Nanobody edits against a DUF465 protein

A helical surface that mixes greasy and charged side chains poses a chemical problem: a binder must cover the nonpolar groups without cutting the charges off from both water and hydrogen-bond partners. The target here, a DUF465 domain-containing protein from Bacteroidales, presents such a surface. All structures and binding changes below come from a computer model's assessment of predicted interfaces, not from measurement.

Target sequence: MKPFELRLAELHSRNSNHLRNLRAFAADADRIAAISREERQLIHEQIEHMSRLDAVLEQRMKLHNIPV

Starting nanobody: QVQLVESGGGSVQAGGSLRLSCAASGKTSSVGVMGWFRQAPGKEREGVAALIILDGRTYYADSVKGRFTVSLDNAKNTVYLQMNSLKPEDTALYYCAAFKSATPDDTLNDDLVYWGQGTQVTVSA

Structure prediction before any mutation:
């Protein structure tokens, strides 16, 4: 096992955690109701981009045989 | 800066057990991975076991799976390596390593941020 493989796994862990937290915020009706419609739209777009990044990081891990 | 202090090395007969400890101090909040590497004479240093700080995932070299266990005591900033069913092939200088949390631009960089001094493990036939 090489140092960069461990760093890649840690990067994925951090980005997945941020995505999970943002999804939880977006699913909270009270928190969503407290912000503007424009902010809600931007948060959904942010989740969309972060979801694609998460998938790319998983593919990089698979390329190096690192368990997800 | 992060300082790493290793302990627990020694000599045992094959089939024996040892527990290595590595206490971390300094700017430990910047550390995303803690783990253990080893180097035998005439061989390259290899990763043995590691733990991802954020989610607790662990990774092991195939040669030690089922025999070694890495663990972390967050309250003490200390990582442990429990080594069971030791074999002569496990004889090496064991290093604690602490990795700075990765950024997207440096994940292919093989540089490790901090190393301990190493502790010798010797397993007799």
């Amino acid at each position: 096992m090489k140092p960069f493989e461990l760093r890649l796994a840690e990067l994925h862990s951090r980005n997945s955690n941020h995505l999970r937290n943002l999804r939880a915020f977006a699913a909270d009706a009270d928190r969503i109701a407290a912000i503007s419609r424009e902010e809600r739209q931007l948060i959904h777009e942010q989740i969309e981009h972060m979801s694609r990044l998460d998938a790319v990081l998983e593919q990089r891990m698979k390329l190096h045989n690192i368990p997800v | 800066q992060v300082q790493l202090v290793e302990s627990g090395g020694g000599s045992v007969q094959a089939g024996g057990s040892l527990r290595l400890s590595c206490a971390a101090s300094g700017k430990t909040s910047s550390v995303g991975v803690m783990g253990w590497f080893r180097q035998a004479p005439g061989k390259e240093r290899e990763g043995v076991a590691a733990l991802i700080i954020l989610d607790g995932r662990t990774y092991y070299a195939d040669s030690v799976k089922g025999r070694f266990t890495v663990s972390l005591d967050n309250a003490k900033n200390t990582v442990y390596l429990q080594m069971n069913s030791l074999k002569p092939e496990d004889t090496a200088l064991y290093y604690c390593a602490a990795f700075k949390s990765a950024t997207p631009d440096d994940t292919l960089n093989d540089d490790l941020v901090y190393w301990g001094q190493g502790t010798q493990v010797t397993v007799s036939a």

Residues are numbered sequentially along each chain, not by an antibody scheme. Edits are always in the nanobody, and each design is built on and compared with the baseline, the best design so far.

The first design is Ala50→Val + Tyr59→Phe + Asp106→Tyr + Thr107→Trp. In CDR2, Ala50 touches target Leu6 and Tyr59 hydrogen-bonds to the backbone of target Pro67. In CDR3, Asp106 pairs with target Arg7 and Thr107 hydrogen-bonds to target Arg60. The design ranks lower, with no reliable binding geometry. Added bulk or lost polar bonds could be responsible.

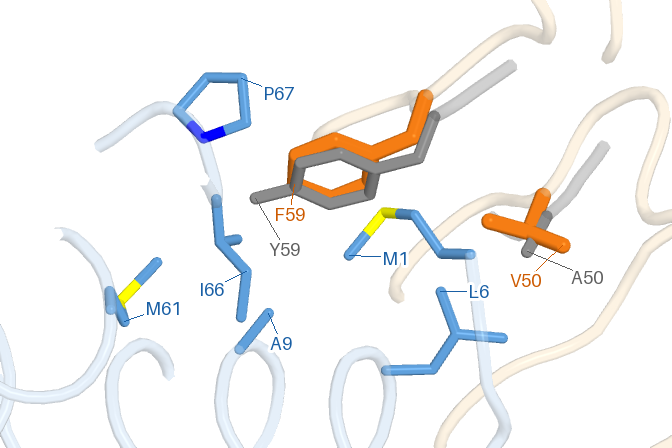
Tyr59→Phe and Ala50→Val near target Leu6, Ala9, Ile66 and Pro67, with old side chains gray, new ones orange and target residues blue. Only one of the repeated predictions is pictured each time, with dashes for its possible hydrogen bonds; the text counts only contacts that most of the models share.

Asp106→Asn + Asn109→Asp moves a negative charge along CDR3. Asp106 forms a salt bridge with target Arg7, which Asn109 only grazes. The score is essentially unchanged. Asn106 hydrogen-bonds to Arg7 and Asp109 stays peripheral, suggesting that neutral bonds can stand in for this salt bridge.

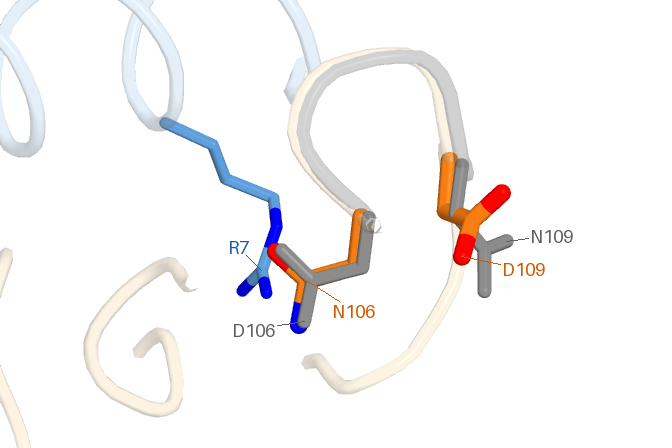
Asp106→Asn and Asn109→Asp beside target Arg7.

Val33→Ile + Asp55→Tyr + Asp106→Ile + Leu108→Gly involves all three CDRs. Val33 rests on target Leu6 and Glu10, the aspartates bond to target Ser13 and Arg7, and Leu108 covers target Phe4. This scores below the baseline. The model cannot place it confidently, so no single edit can be blamed.

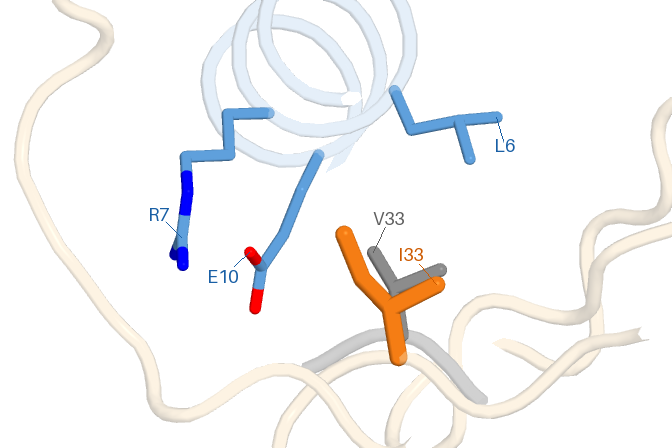
Val33→Ile near target Leu6, Arg7 and Glu10.

In CDR2, Ile52→Val + Leu54→Arg alters residues lying against target Ala9 and Glu10, and Arg14 and Asn17, respectively. The pair is predicted to bind more weakly. Its placement is uncertain, but valine offers less surface, and the new arginine may be repelled by Arg14.

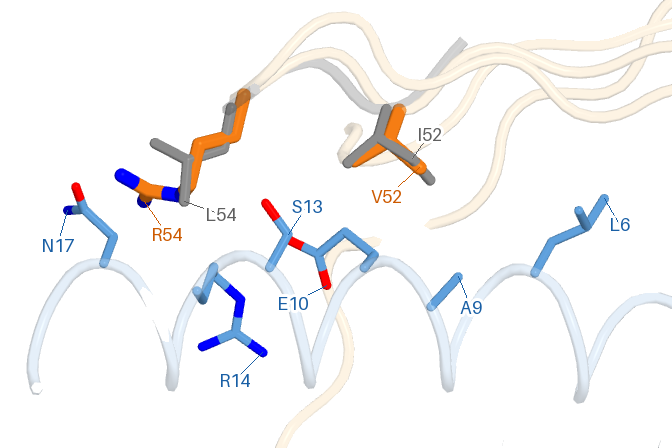
Ile52→Val and Leu54→Arg near target Ala9, Glu10, Arg14 and Asn17.

Thr107→Ile + Leu108→Tyr changes neighbors in CDR3. Thr107 touches target Leu11 and bonds to target Arg60, while Leu108 meets target Phe4. The design ranks far higher and becomes the baseline. Ile107 gives up the hydrogen bond but lies against target Arg7, Leu8 and Leu11, and Tyr108 keeps the Phe4 contact. Fuller nonpolar coverage and an aromatic pairing probably suit this greasy patch, though their shares cannot be separated.

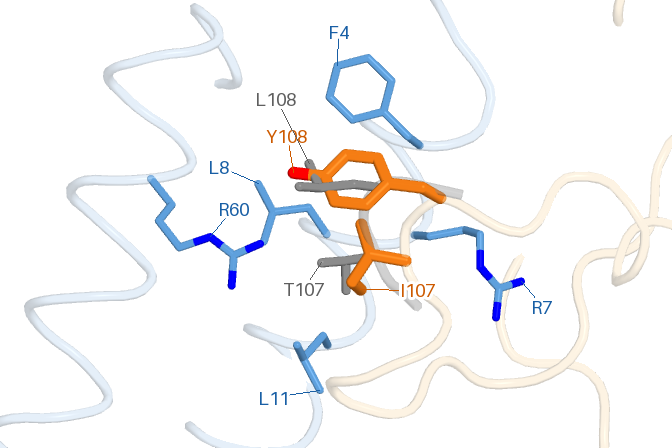
Thr107→Ile and Leu108→Tyr among target Phe4, Arg7, Leu8, Leu11 and Arg60.

Asp55→Asn + Asp106→Asn neutralizes the residues bonded to target Ser13 and Arg7. It scores above the baseline, and both edits are carried forward. Asn55 keeps its hydrogen bond, and Asn106 loses the salt bridge but retains a backbone bond to Arg7. Nanobody Arg57 shifts from target Ala9 and His12 to the Val68 backbone. Neutral amides may cost less to pull out of water than carboxylates.

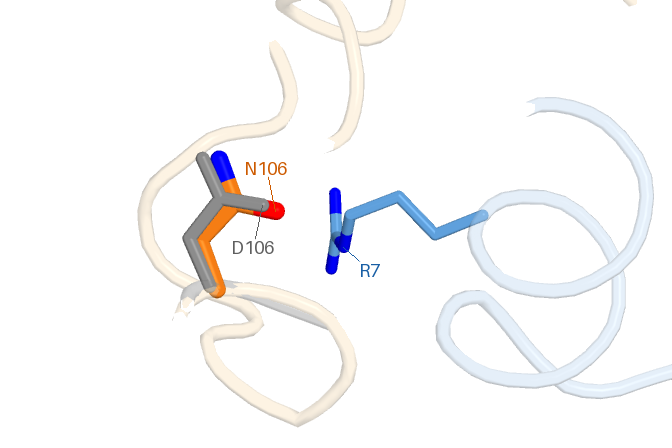
Asp106→Asn beside target Arg7.

With Val33→Ser + Ser101→Pro, the residues replaced both border target Glu10, Val33 closely and Ser101 loosely. The result ranks lower. Ser33 only brushes target Leu6, and although Pro101 makes a backbone bond to target Arg7, nanobody Ile107 and Asn109 lose theirs. Lost packing or a stiffer CDR3 could explain the drop.

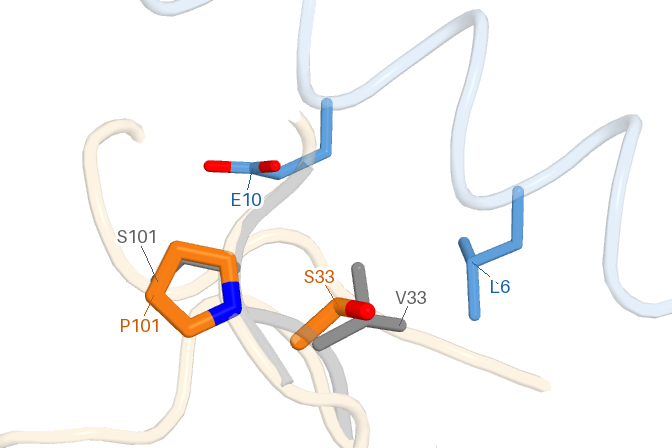
Ser101→Pro and Val33→Ser near target Leu6 and Glu10.

Tyr108→Asn + Leu112→Val replaces the ring on target Phe4 and a leucine at the fringe of target Arg7. It is predicted to destabilize the complex greatly. Val112 gains contact with Arg7, but Asn108 hardly reaches Phe4, so uncovering that phenylalanine is the likelier cause.

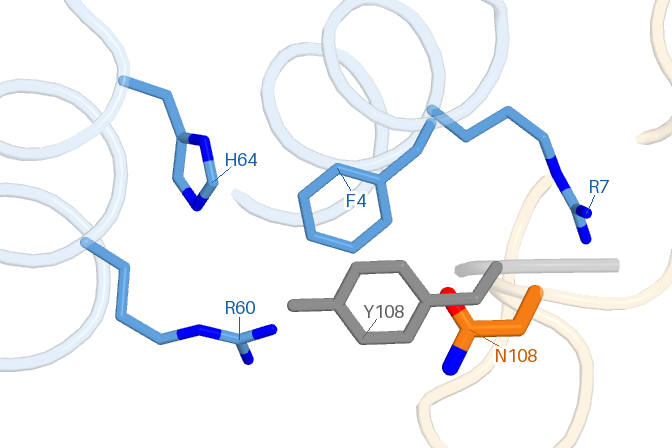
Tyr108→Asn near target Phe4, Arg7, Arg60 and His64.

Next comes Gly32→Ser + Val33→Pro + Tyr59→Ile + Phe99→Leu. The CDR1 residues sit by target Glu10, Tyr59 spans target Leu6, Ala9, Ile66 and Pro67, and Phe99 covers target Pro3, Leu6 and Arg7. The design scores far below the baseline. Ser32 and Pro33 both meet Glu10, but Leu99 loses Arg7, and Ile59 reaches only target Met1 and Leu6. Releasing the target's C-terminal loop, including the Pro67 hydrogen bond, plausibly contributes.

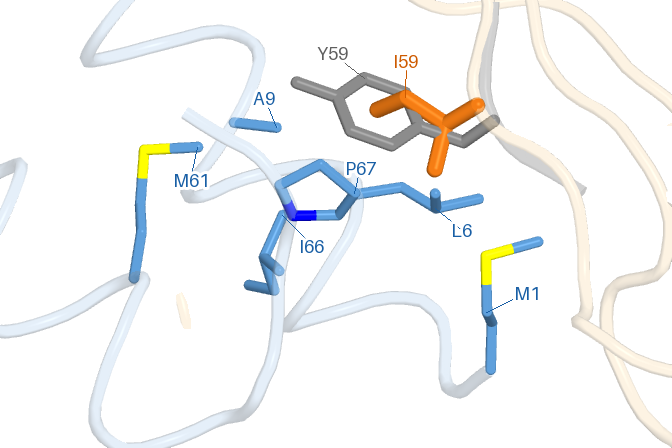
Tyr59→Ile near target Met1, Leu6, Ala9, Ile66 and Pro67.

Val33→Lys + Phe99→Ile again changes the residue against target Glu10 and the ring over target Pro3, Leu6 and Arg7. Predicted binding is much weaker, and no dependable arrangement emerges. Lysine could in principle pair with Glu10, but may be too long for this space.

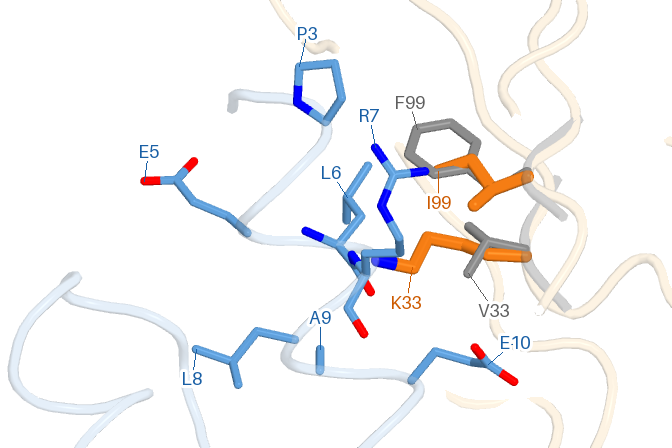
Phe99→Ile and Val33→Lys, laid onto the baseline's pose, near target Pro3, Leu6, Arg7 and Glu10.

Ile107→Glu + Asn109→Asp introduces two acids. Ile107 touches target Phe4, Arg7, Leu8 and Leu11, and both old residues make backbone bonds to Arg7. This ranks far lower. Glu107 forms a salt bridge with target Arg60 but keeps only Leu11 of its former partners, and Asp109 barely engages Arg7. The ion pair apparently cannot repay the lost nonpolar contact.

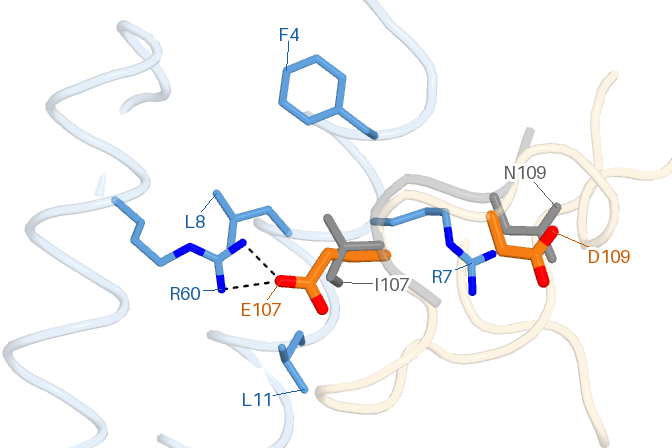
Ile107→Glu and Asn109→Asp near target Phe4, Arg7, Leu8, Leu11 and Arg60.

Ser101→Pro + Asn106→Asp + Ile107→Thr + Asn109→Asp alters the serine near target Glu10 and three residues with backbone bonds to target Arg7. It scores below the baseline. Asp106 restores the salt bridge, Pro101 and Asp109 make only glancing contacts, and Thr107 misses target Leu8 and Leu11. Again, an ion pair seems a poor trade for covering leucines.

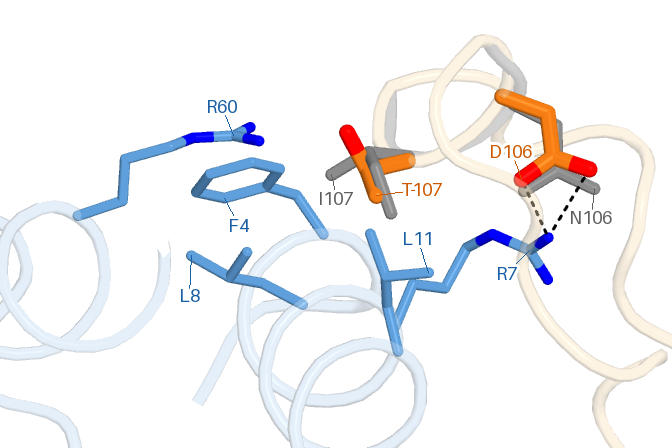
Ile107→Thr and Asn106→Asp near target Phe4, Arg7, Leu8 and Leu11.

In Gly32→Ser + Leu54→Ile + Ile107→Met + Tyr108→Gly, the old residues lie by target Glu10, by Arg14 and Asn17, on the patch around Leu8, and on Phe4, respectively. The design is predicted to bind more weakly. Ser32 and Ile54 add contact and Met107 keeps isoleucine's partners, but Gly108 has no lasting contact. The missing ring is a likely cost, alongside nanobody Ala102 loosening from target Arg7 and Glu10.

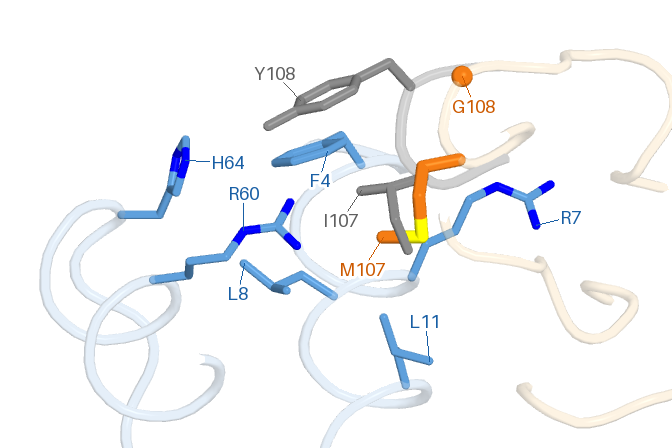
Ile107→Met and Tyr108→Gly near target Phe4, Arg7, Leu8 and Leu11.

Leu54→Met + Tyr108→Asp + Leu112→Thr + Val113→Asp changes the contacts with target Arg14, Asn17 and Phe4, plus two residues skirting target Arg7. It ranks far lower. Met54 adds target Ser13 and Asp113 forms a salt bridge with Arg7, but Thr112 drifts away and Asp108 scarcely meets Phe4. A carboxylate is probably a poor neighbor for that ring.

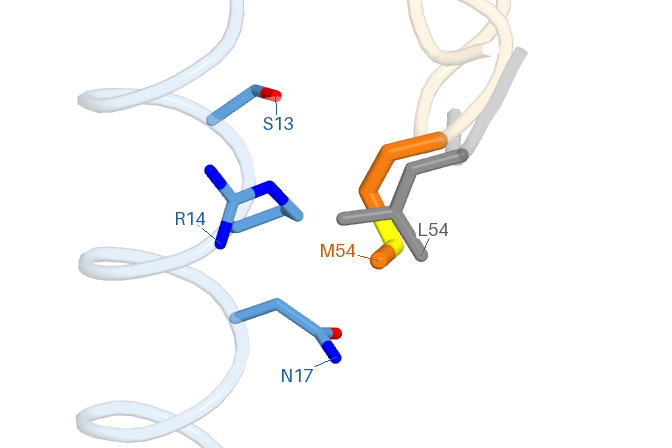
Leu54→Met near target Ser13, Arg14 and Asn17.

Asn55→Leu + Ala102→Met replaces the hydrogen-bond partner of target Ser13 and an alanine tucked against target Arg7 and Leu11, with backbone bonds to target Glu10 and Arg14. The score falls far below the baseline, and the model settles on no convincing complex. Methionine may push this closely fitted stretch of CDR3 off the helix.

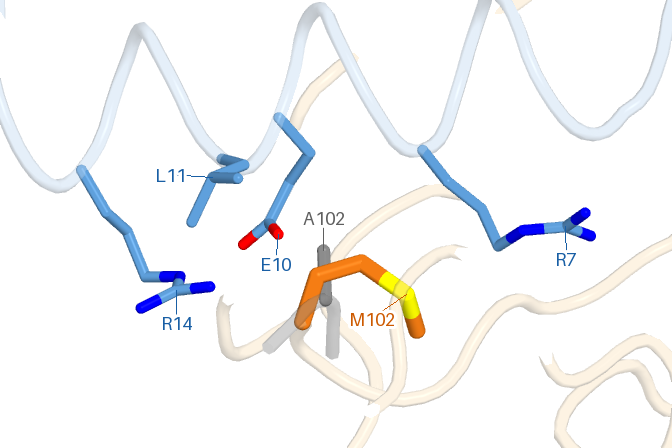
Ala102→Met among target Arg7, Glu10, Leu11 and Arg14.

Phe99→Leu + Ser101→Lys + Ile107→Val + Asn109→Asp reworks CDR3. Phe99 covers target Pro3, Leu6 and Arg7, Ser101 skims target Glu10, Ile107 fills the greasy patch, and Asn109 makes a backbone bond to Arg7. The design is predicted to stabilize the complex and becomes the baseline. Leu99 keeps the ring's partners, Val107 holds target Phe4 and Leu8, and Asp109 loses its bond. Lys101 lies along Glu10 and adds a backbone bond to Arg7. Its charge may suit Glu10, although no salt bridge appears and no edit is isolated.

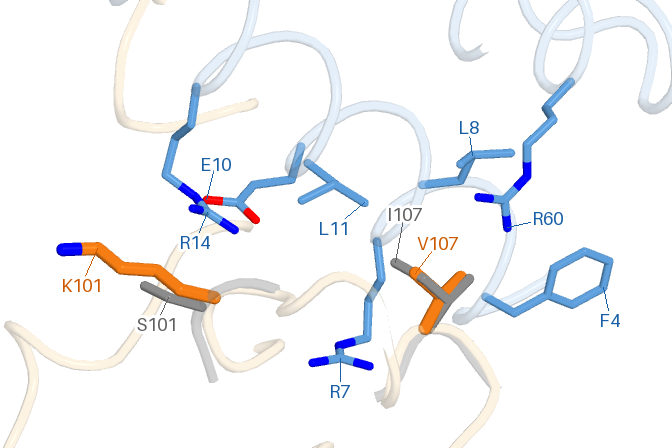
Ile107→Val and Ser101→Lys near target Phe4, Arg7, Leu8, Glu10 and Leu11.

Val33→Asn + Ala50→Met + Tyr59→Leu + Lys101→Asn changes three residues around target Leu6 and the lysine on target Glu10. It is predicted to bind far more weakly. Asn33 gains hydrogen bonds and Met50 still meets Leu6, but Asn101 hardly touches the target, and Leu59 loses target Ala9, Ile66 and the Pro67 hydrogen bond. The new polar bonds apparently do not offset these losses.

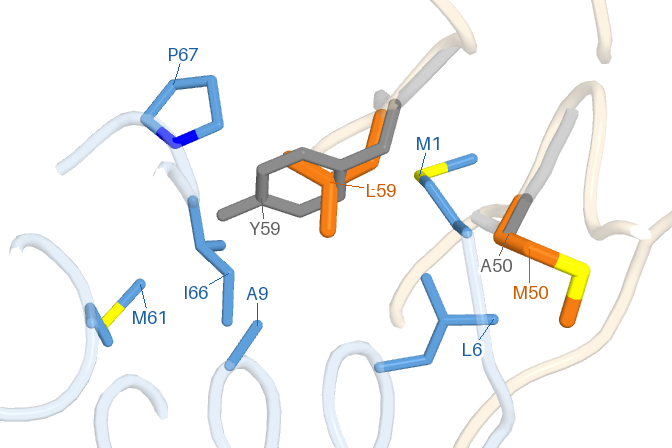
Tyr59→Leu and Ala50→Met near target Met1, Leu6, Ala9, Ile66 and Pro67.

The best design overall carries Asp55→Asn + Phe99→Leu + Ser101→Lys + Asp106→Asn + Thr107→Val + Leu108→Tyr + Asn109→Asp. It ranks far above the start, with a moderately confident predicted interface.

Final nanobody: QVQLVESGGGSVQAGGSLRLSCAASGKTSSVGVMGWFRQAPGKEREGVAALIILNGRTYYADSVKGRFTVSLDNAKNTVYLQMNSLKPEDTALYYCAALKKATPDNVYDDDLVYWGQGTQVTVSA

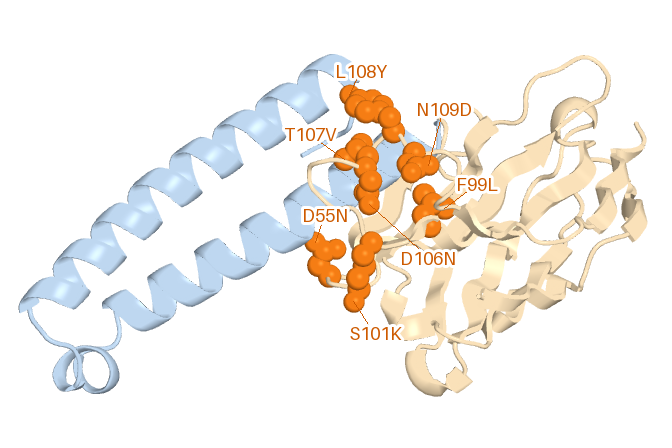
The whole final complex, target pale blue and nanobody pale orange, with side chains that differ from the start as orange spheres.

The predictions favor nonpolar cover for the target's first helix. Nanobody position 107 does best with isoleucine or valine on the patch of target Phe4, Leu8 and Leu11, and position 108 with tyrosine against Phe4. Phenylalanine or leucine at 99 covers target Pro3 and Leu6, helped by framework Phe37. Tyr59 ties the helix to the C-terminal loop, and every design replacing it or Val33 ranks lower, though always with other edits present.

Around target Arg7, Glu10 and Arg14, the predictions favor a close-fitting CDR3 with backbone hydrogen bonds, a small Ala102, a neutral Asn106 and possibly Lys101. In CDR2, the best design keeps Ile52 and Leu54 along the helix beside a neutral Asn55. The model disfavors designs that put acids at 107 or 108, shrink 108, enlarge 50 or 102, or give up nonpolar contact while gaining a salt bridge to target Arg7 or Arg60.